# Editing a nanobody against a (2Fe-2S) ferredoxin domain-containing protein

The target is a (2Fe-2S) ferredoxin domain-containing protein from Eubacteriales.

Target sequence: MKCGVRFCGGCNPRFDRGKALREIERDVNNMDFTHAVEGETYDRLLVIGGCANCCASYDHFDVKGKIYKLWDYSQIDDLKKELNKD

Starting nanobody, numbered sequentially along the chain: QLQLQESGPGLVKPSETLSLTCTVSGGSISNGSYAWGWIRQPPGKGLEWIGHIYSSGSTYYNPSLENRVTISVDTSKNQFSLKLSSVTAADTAVYYCARLLAILVRWDPDDDIYRGQGTLVTVSS

Backbone model:
């Protein structure tokens, strides 16, 4: 299962987004995380932002399933649970 | 114990604005783990996600409705609201307010939610 990853640059992040992604990759089974590229198709999309108000557009990515938005370190456990349901 | 209670008019005339309020008790609307949303079920049909809002004021709307829908939040009253403009008979439905995981961009029927009991809104002359 393939998850595209996109970093939203519209806000200054309040947490280490690279560390968050590494933690998610370590704890989520049966899923490959790659930087999202237009024209590629993904089973899931993860948008990692710096705040709730900032999100780059995701409308131009081809995503078969759900799209998730993460902007706070405290959300990582909920996200891991959702992704591991797959 | 968390409770969500819908309130507003049950009858709305065509072309007017449907307006509902959800009052949250037993929990805080400012809880960062959650977003607050509206879903509806037209008679004999499945659940339709309308949209949701975060305590920050950020929103996500169903693209099929986004030009007619406004969701607002009042954290001081622990409430959020729905306005749906230019209603027709097709907007007749049971409307539910709901608590969603904050990380969800869109809701679908497979996602877990905590919802109110719902309120029927009829669009009729």
């Amino acid at each position: 299962m393939k998850c595209g990853v996109r970093f939203c640059g519209g806000c200054n992040p309040r947490f280490d987004r690279g560390k968050a992604l590494r933690e998610i990759e370590r704890d989520v089974n049966n899923m490959d995380f790659t930087h999202a590229v237009e024209g590629e198709t993904y089973d899931r999309l993860l948008v990692i932002g710096g705040c709730a108000n900032c999100c780059a557009s995701y409308d131009h990515f081809d995503v078969k399933g759900k799209i998730y938005k993460l902007w706070d370190y405290s959300q990582i456990d909920d996200l891991k649970k959702e992704l591991n349901k797959d | 114990q968390l409770q969500l209670q819908e309130s507003g008019p049950g009858l709305v005339k065509p072309s007017e604005t449907l307006s509902l309020t959800c009052t949250v008790s037993g929990g805080s609307i400012s809880n960062g783990s959650y977003a607050w949303g509206w879903i509806r079920q037209p008679p004999g049909k499945g659940l339709e996600w309308i949209g949701h809002i975060y305590s920050s004021g950020s929103t996500y709307y169903n693209p099929s409705l986004e030009n007619r829908v406004t969701i607002s939040v009042d954290t001081s009253k622990n409430q959020f609201s729905l306005k749906l403009s230019s209603v027709t008979a097709a907007d007749t439905a049971v409307y539910y307010c709901a608590r969603l995981l904050a990380i969800l961009v869109r809701w679908d029927p497979d996602d877990d939610i905590y919802r109110g009991q719902g309120t029927l809104v009829t669009v009729s002359s």

All structures and binding outcomes here are computed predictions, with no affinity measurements behind them.

## 1. I103Y

The model suggests that I103Y leaves affinity far lower than before. In the binder's CDR3, Ile103 nestles among target Tyr68, Gln75, Asp78, Leu79 and Glu82, while its backbone hydrogen-bonds to that of Lys69. With tyrosine there is no reliable docking, perhaps because the ring is too large for this pocket. The starting design stays.

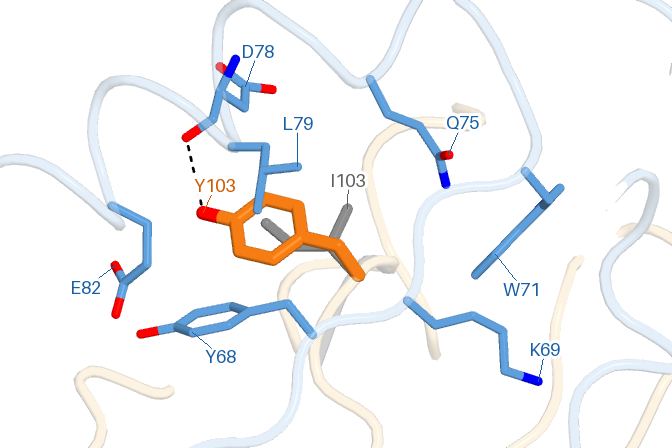
I103Y near target Tyr68, Leu79 and Glu82, with the old side chain gray, the new one orange and target residues blue. In every panel, a dashed line is a polar contact in that particular model; the text follows the consensus of the predictions, so the two can differ.

## 2. S58G and D112E

The S58G/D112E variant is a keeper, predicted to bind better. In CDR2, Ser58 gives up its hydrogen bond to target Asn53, and in CDR3, position 112 loses its salt bridge to target Lys85. A new bridge between binder Asp108 and target Lys66 may compensate, but the contacts at the edited positions do not explain the gain. Both edits carry forward.

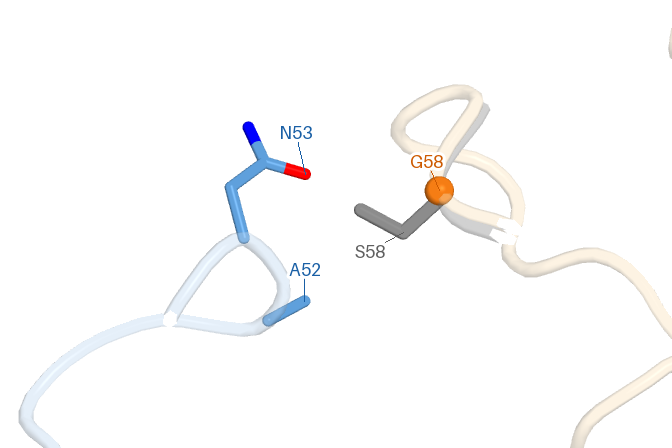
S58G beside target Ala52 and Asn53.

## 3. L104P

L104P is predicted to be highly unfavorable for binding. Binder Leu104 rests on target Tyr68, between two residues that pair with the backbone of a target strand. The proline variant cannot be placed with confidence; its ring probably distorts this extended stretch of CDR3.

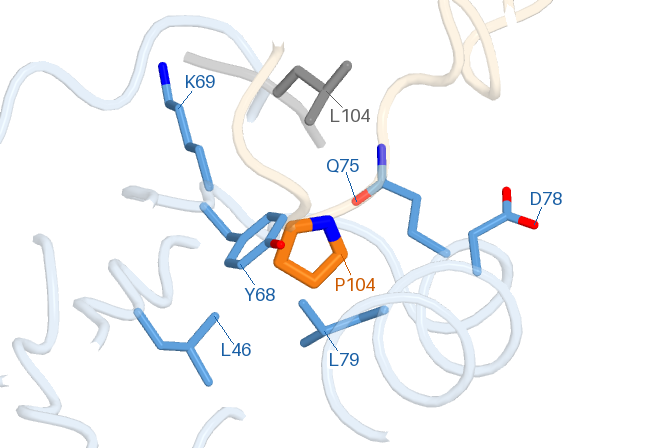
L104P laid onto the earlier design's pose, near target Tyr68 and Lys69.

## 4. G58S and R106E

The model suggests that G58S with R106E lowers affinity sharply. Binder Gly58 only grazes target Asn53, as CDR3's Arg106 does target Lys66, yet the variant has no convincing pose. Since the starting design docks with Ser58, I suspect the charge reversal at 106, though these light contacts cannot settle it.

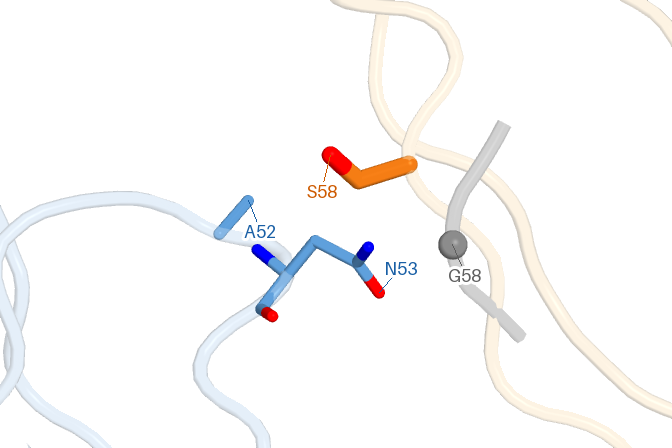
G58S next to target Ala52 and Asn53.

## 5. Y60M and A102F

The Y60M/A102F variant is one to drop, with far worse predicted binding. Tyr60 in CDR2 lies against target Tyr58 and hydrogen-bonds to Lys69, while Ala102 in CDR3 sits against target Trp71. Methionine lacks the hydroxyl and phenylalanine needs much more room, so either could explain why the docking becomes uncertain.

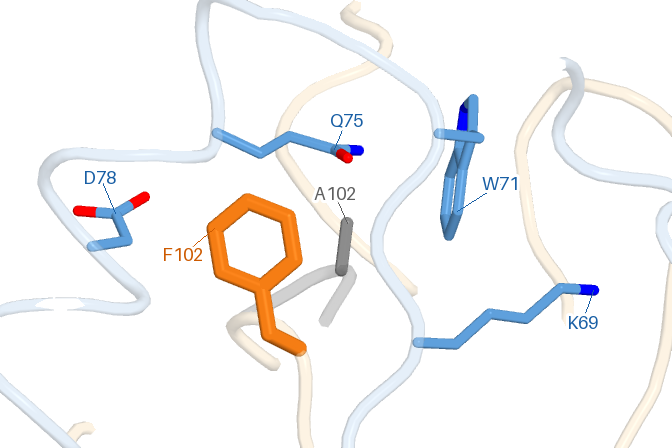
A102F superimposed on the earlier design's pose, by target Trp71 and Gln75.

## 6. L101V and I103L

Together, L101V and I103L are computed to be strongly unfavorable. In CDR3, Leu101 leans on target Glu82, and Ile103 fills the space between the target's strand and helix. Both edits keep the hydrophobic character, yet no dependable pose emerges. Shape and reach seem to matter, though I cannot separate the two effects.

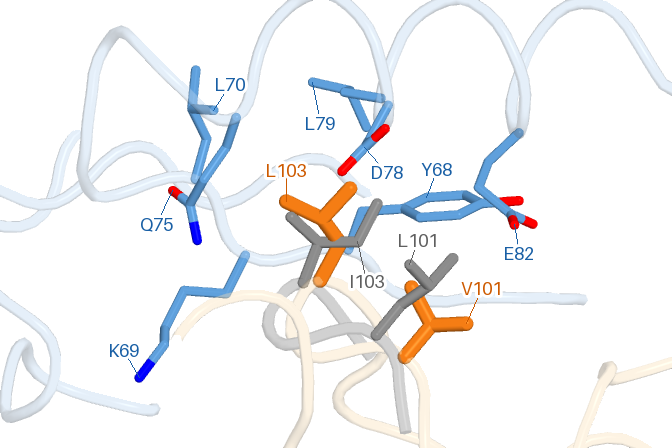
I103L and L101V with target Tyr68, Leu79 and Glu82.

## 7. Y60V and L100G

The model suggests that Y60V with L100G raises affinity. Binder Val60 loses tyrosine's contacts with target Lys69 and only brushes Tyr58, while CDR3 position 100 has no steady target contact before or after. Binder Val105 now reaches Lys69, and the bridge from binder Asp108 to target Lys66 disappears. CDR3 may be settling differently, but neither edit can take sole credit. Both join the best design so far.

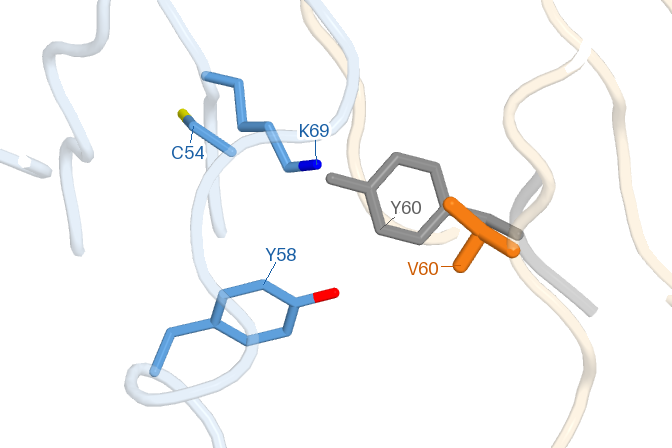
Y60V near target Cys54, Tyr58 and Lys69.

## 8. G58N and L101R

The G58N/L101R variant is expected to bind worse and is dropped. Binder Asn58 packs against target Ala52 and Asn53 and hydrogen-bonds to the Ala52 backbone. Binder Arg101 keeps leucine's contact with target Glu82 and forms salt bridges to it and Asp78. However, it also approaches the like-charged target Lys85, and binder Ala102 comes off target Trp71. Those costs may outweigh the new polar contacts.

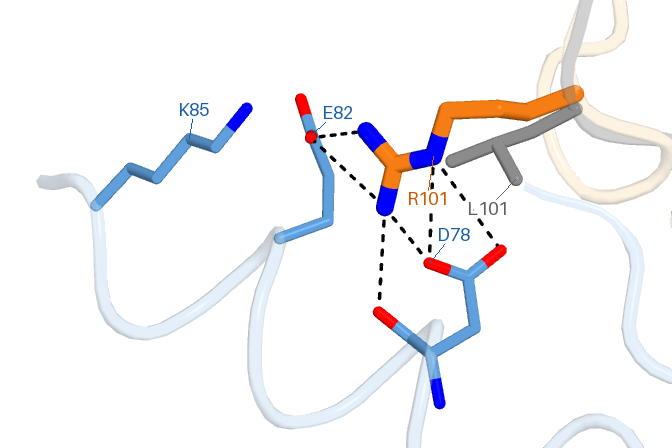
L101R among target Asp78, Glu82 and Lys85.

## 9. I103D

I103D is very unfavorable for modelled binding, and no trustworthy complex results. Aspartate would put a short, charged side chain where isoleucine meets target Tyr68 and Leu79. The likely penalties are stripping water from a carboxylate and bringing it near target Asp78 and Glu82.

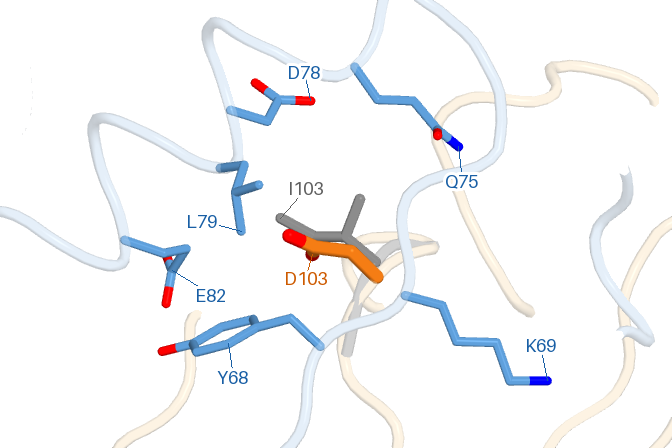
I103D laid onto the earlier design's pose, among target Tyr68, Asp78 and Glu82.

## 10. S56N and L104K

The model suggests that S56N with L104K leaves affinity much lower. CDR2 position 56 skims target Ala52 and Asn53 either way. Binder Lys104 retains leucine's contact with target Tyr68 and gains a salt bridge to Glu82, but sits close to target Lys66. That repulsion, with the loss of a hydrophobic side chain, is the more plausible cause, although L104K is not tested alone.

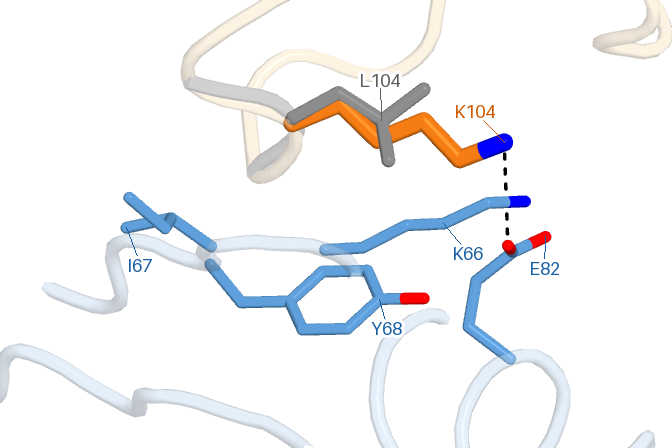
L104K beside target Lys66, Tyr68 and Glu82.

## 11. G58Q

The G58Q variant shows no real gain or loss in predicted binding. Glutamine packs against and hydrogen-bonds to target Asn53, which glycine hardly reaches, and binder Arg106 picks up a salt bridge to target Asp59. These polar contacts may only repay the cost of displacing water. The binder keeps Gly58.

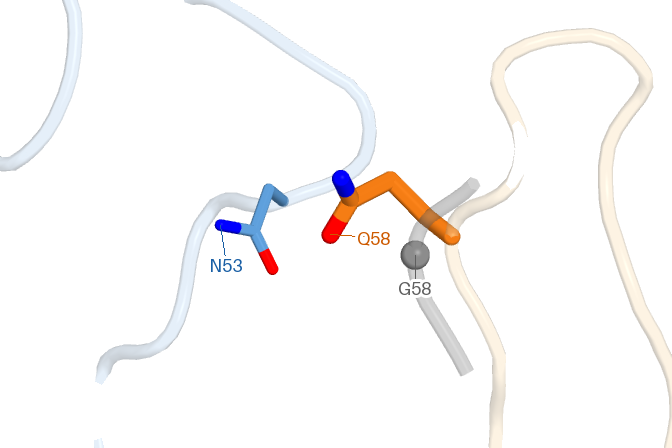
G58Q alongside target Asn53.

## 12. I103Y and D111Q

I103Y with D111Q is predicted to be severely unfavorable. In CDR3, Asp111 forms a salt bridge with target Lys66 but lies near target Glu82, so glutamine would remove both an attraction and a repulsion. The variant has no reliable pose, as with I103Y alone, so D111Q does not rescue the presumed crowding at 103.

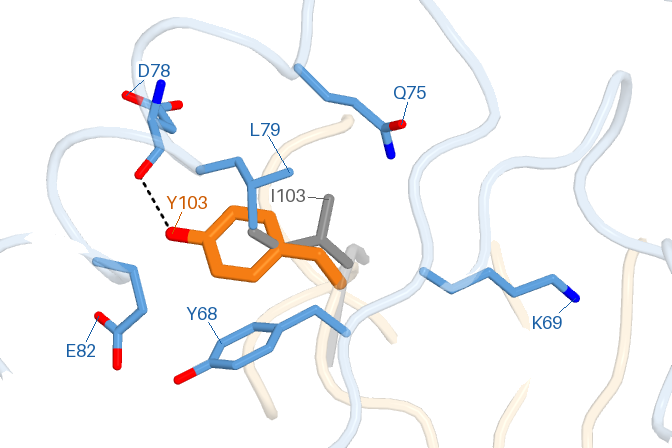
I103Y surrounded by target Tyr68, Gln75, Leu79 and Glu82.

## 13. I103E

The model suggests that I103E leaves affinity far below that of the best design so far. Glutamate is longer than aspartate, but again the binder finds no clear placement. The pocket that holds isoleucine, lined by target Tyr68 and Leu79 and edged with acids, appears to reject negative charge at either length.

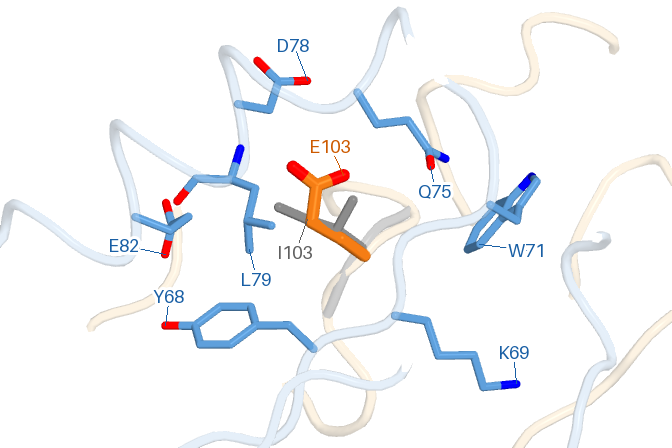
I103E overlaid on the earlier design's pose, near target Tyr68, Asp78 and Glu82.

## 14. G32I

The G32I variant is a keeper, predicted to bind far better. In CDR1, Gly32 scarcely meets target Gln75, whereas Ile32 packs against target Asp72 and hydrogen-bonds to Gln75 through its backbone. Binder Gly58 also gains a backbone hydrogen bond to target Asn53, and binder Asp108 regains its bridge to target Lys66. The branched side chain probably fills unused space and steadies the loop. G32I carries forward.

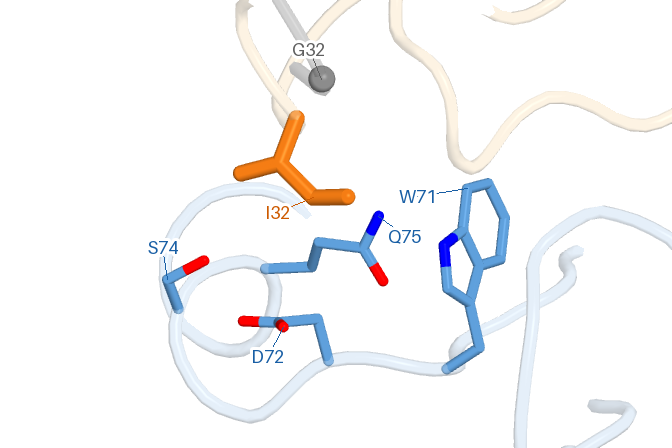
G32I near target Trp71, Asp72 and Gln75.

## 15. A102W

A102W is computed to be highly unfavorable for binding. Alanine's methyl group fits against target Trp71, and with an indole in its place the model cannot dock the binder confidently. This single edit suggests there is little spare room at 102.

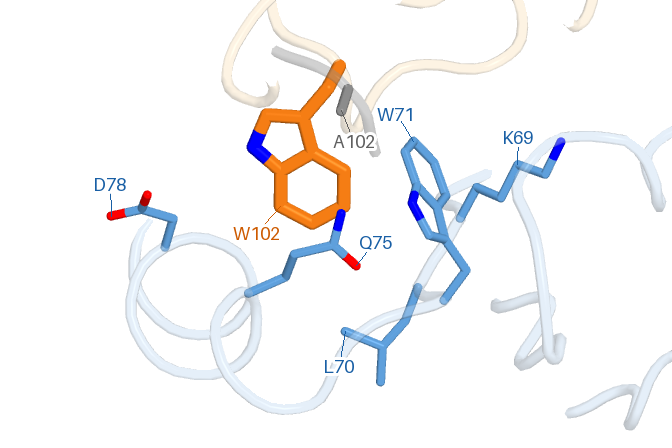
A102W beside target Lys69, Trp71 and Gln75.

## 16. Y54R

The model suggests that Y54R lowers affinity. Tyr54 in CDR2 covers target Ala52 and Trp71, while arginine keeps only Trp71. Further away, binder Ile103 loses its packing with target Glu82, as does binder Val105 with target Lys69. The aromatic ring may therefore help seat the whole binder.

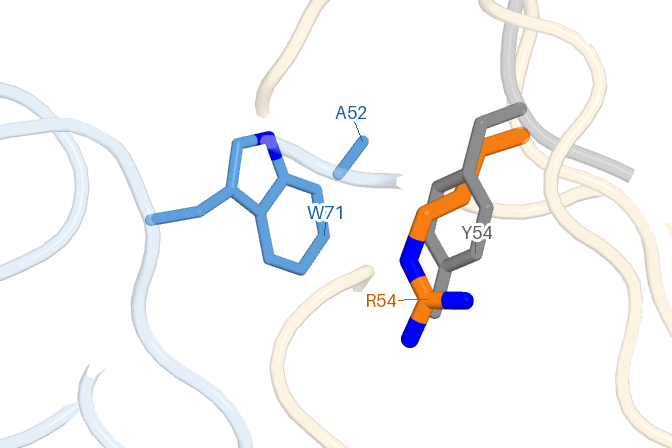
Y54R with target Ala52 and Trp71.

## 17. A102F and R106Y

The A102F/R106Y variant is dropped, with much worse expected binding and no dependable pose. Binder Arg106 has no steady target contact in the best design so far, whereas Ala102 abuts target Trp71. Crowding at 102 would agree with A102W, although R106Y may contribute.

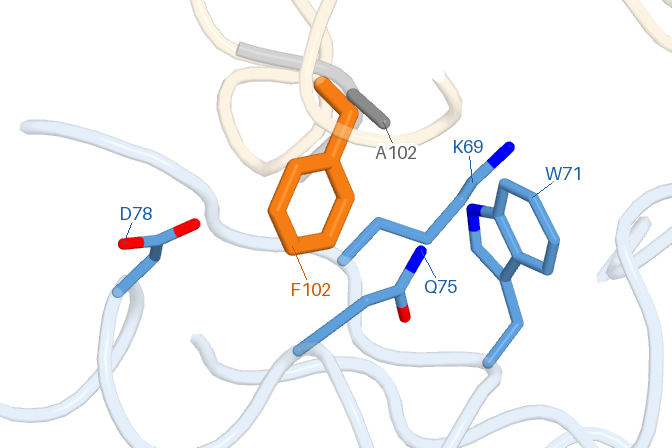
A102F near target Trp71, Gln75 and Asp78.

## 18. L101Y and A102F

L101Y with A102F is strongly unfavorable for predicted binding. Aromatic rings replace the binder's leucine against target Glu82 and its alanine against target Trp71, and the docking is again uncertain. Every variant that enlarges 102 fares this way, so the effect of Tyr101 itself remains unknown.

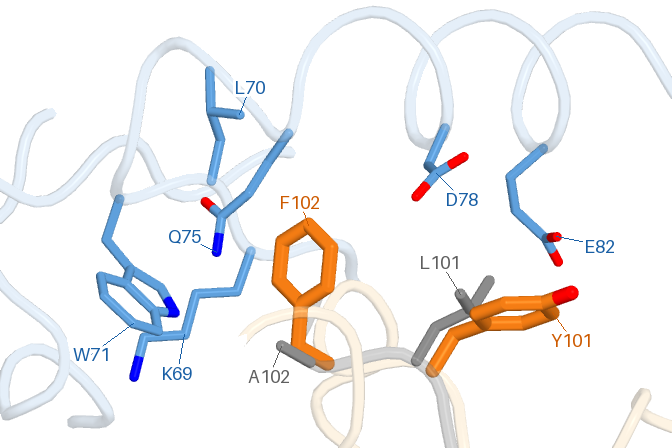
A102F and L101Y by target Trp71, Asp78 and Glu82.

## The final design and what the target wants

The best design overall is variant 14, which carries G32I, S58G, Y60V, L100G and D112E. It has a confidently modelled interface and is predicted to bind far better than the start.

Final sequence: QLQLQESGPGLVKPSETLSLTCTVSGGSISNISYAWGWIRQPPGKGLEWIGHIYSSGGTVYNPSLENRVTISVDTSKNQFSLKLSSVTAADTAVYYCARGLAILVRWDPDDEIYRGQGTLVTVSS

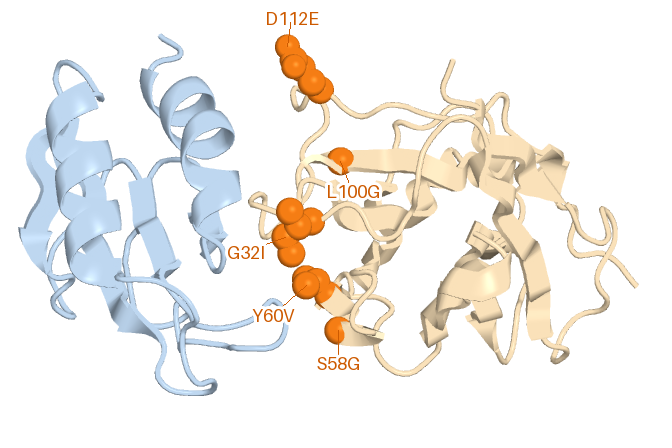
The final complex, with the target pale blue, the binder pale orange and side chains that differ from the start as orange spheres.

The predictions favor a hydrophobic CDR3 stretch in which Ile103 and Val105 pair, backbone to backbone, with target Lys69 and Ile67. Within it, they favor isoleucine at 103 against target Tyr68 and Leu79, a small alanine at 102 against target Trp71, and leucines at 101 and 104.

Around this core, the model prefers binder Ile32 against target Asp72 and an aromatic Tyr54 against target Ala52 and Trp71. Binder position 58 accepts glycine or glutamine. Acidic binder residues meet the target's lysines: Asp108 and Asp111 pair with Lys66, and Glu112 reaches Lys85 in the final model.

The predictions argue against bulk at 102, tyrosine or negative charge at 103, proline at 104 and arginine at 54. Less certainly, since the edits come in pairs, they also discourage trading the leucines at 101 and 104 for positive residues, even when new salt bridges form.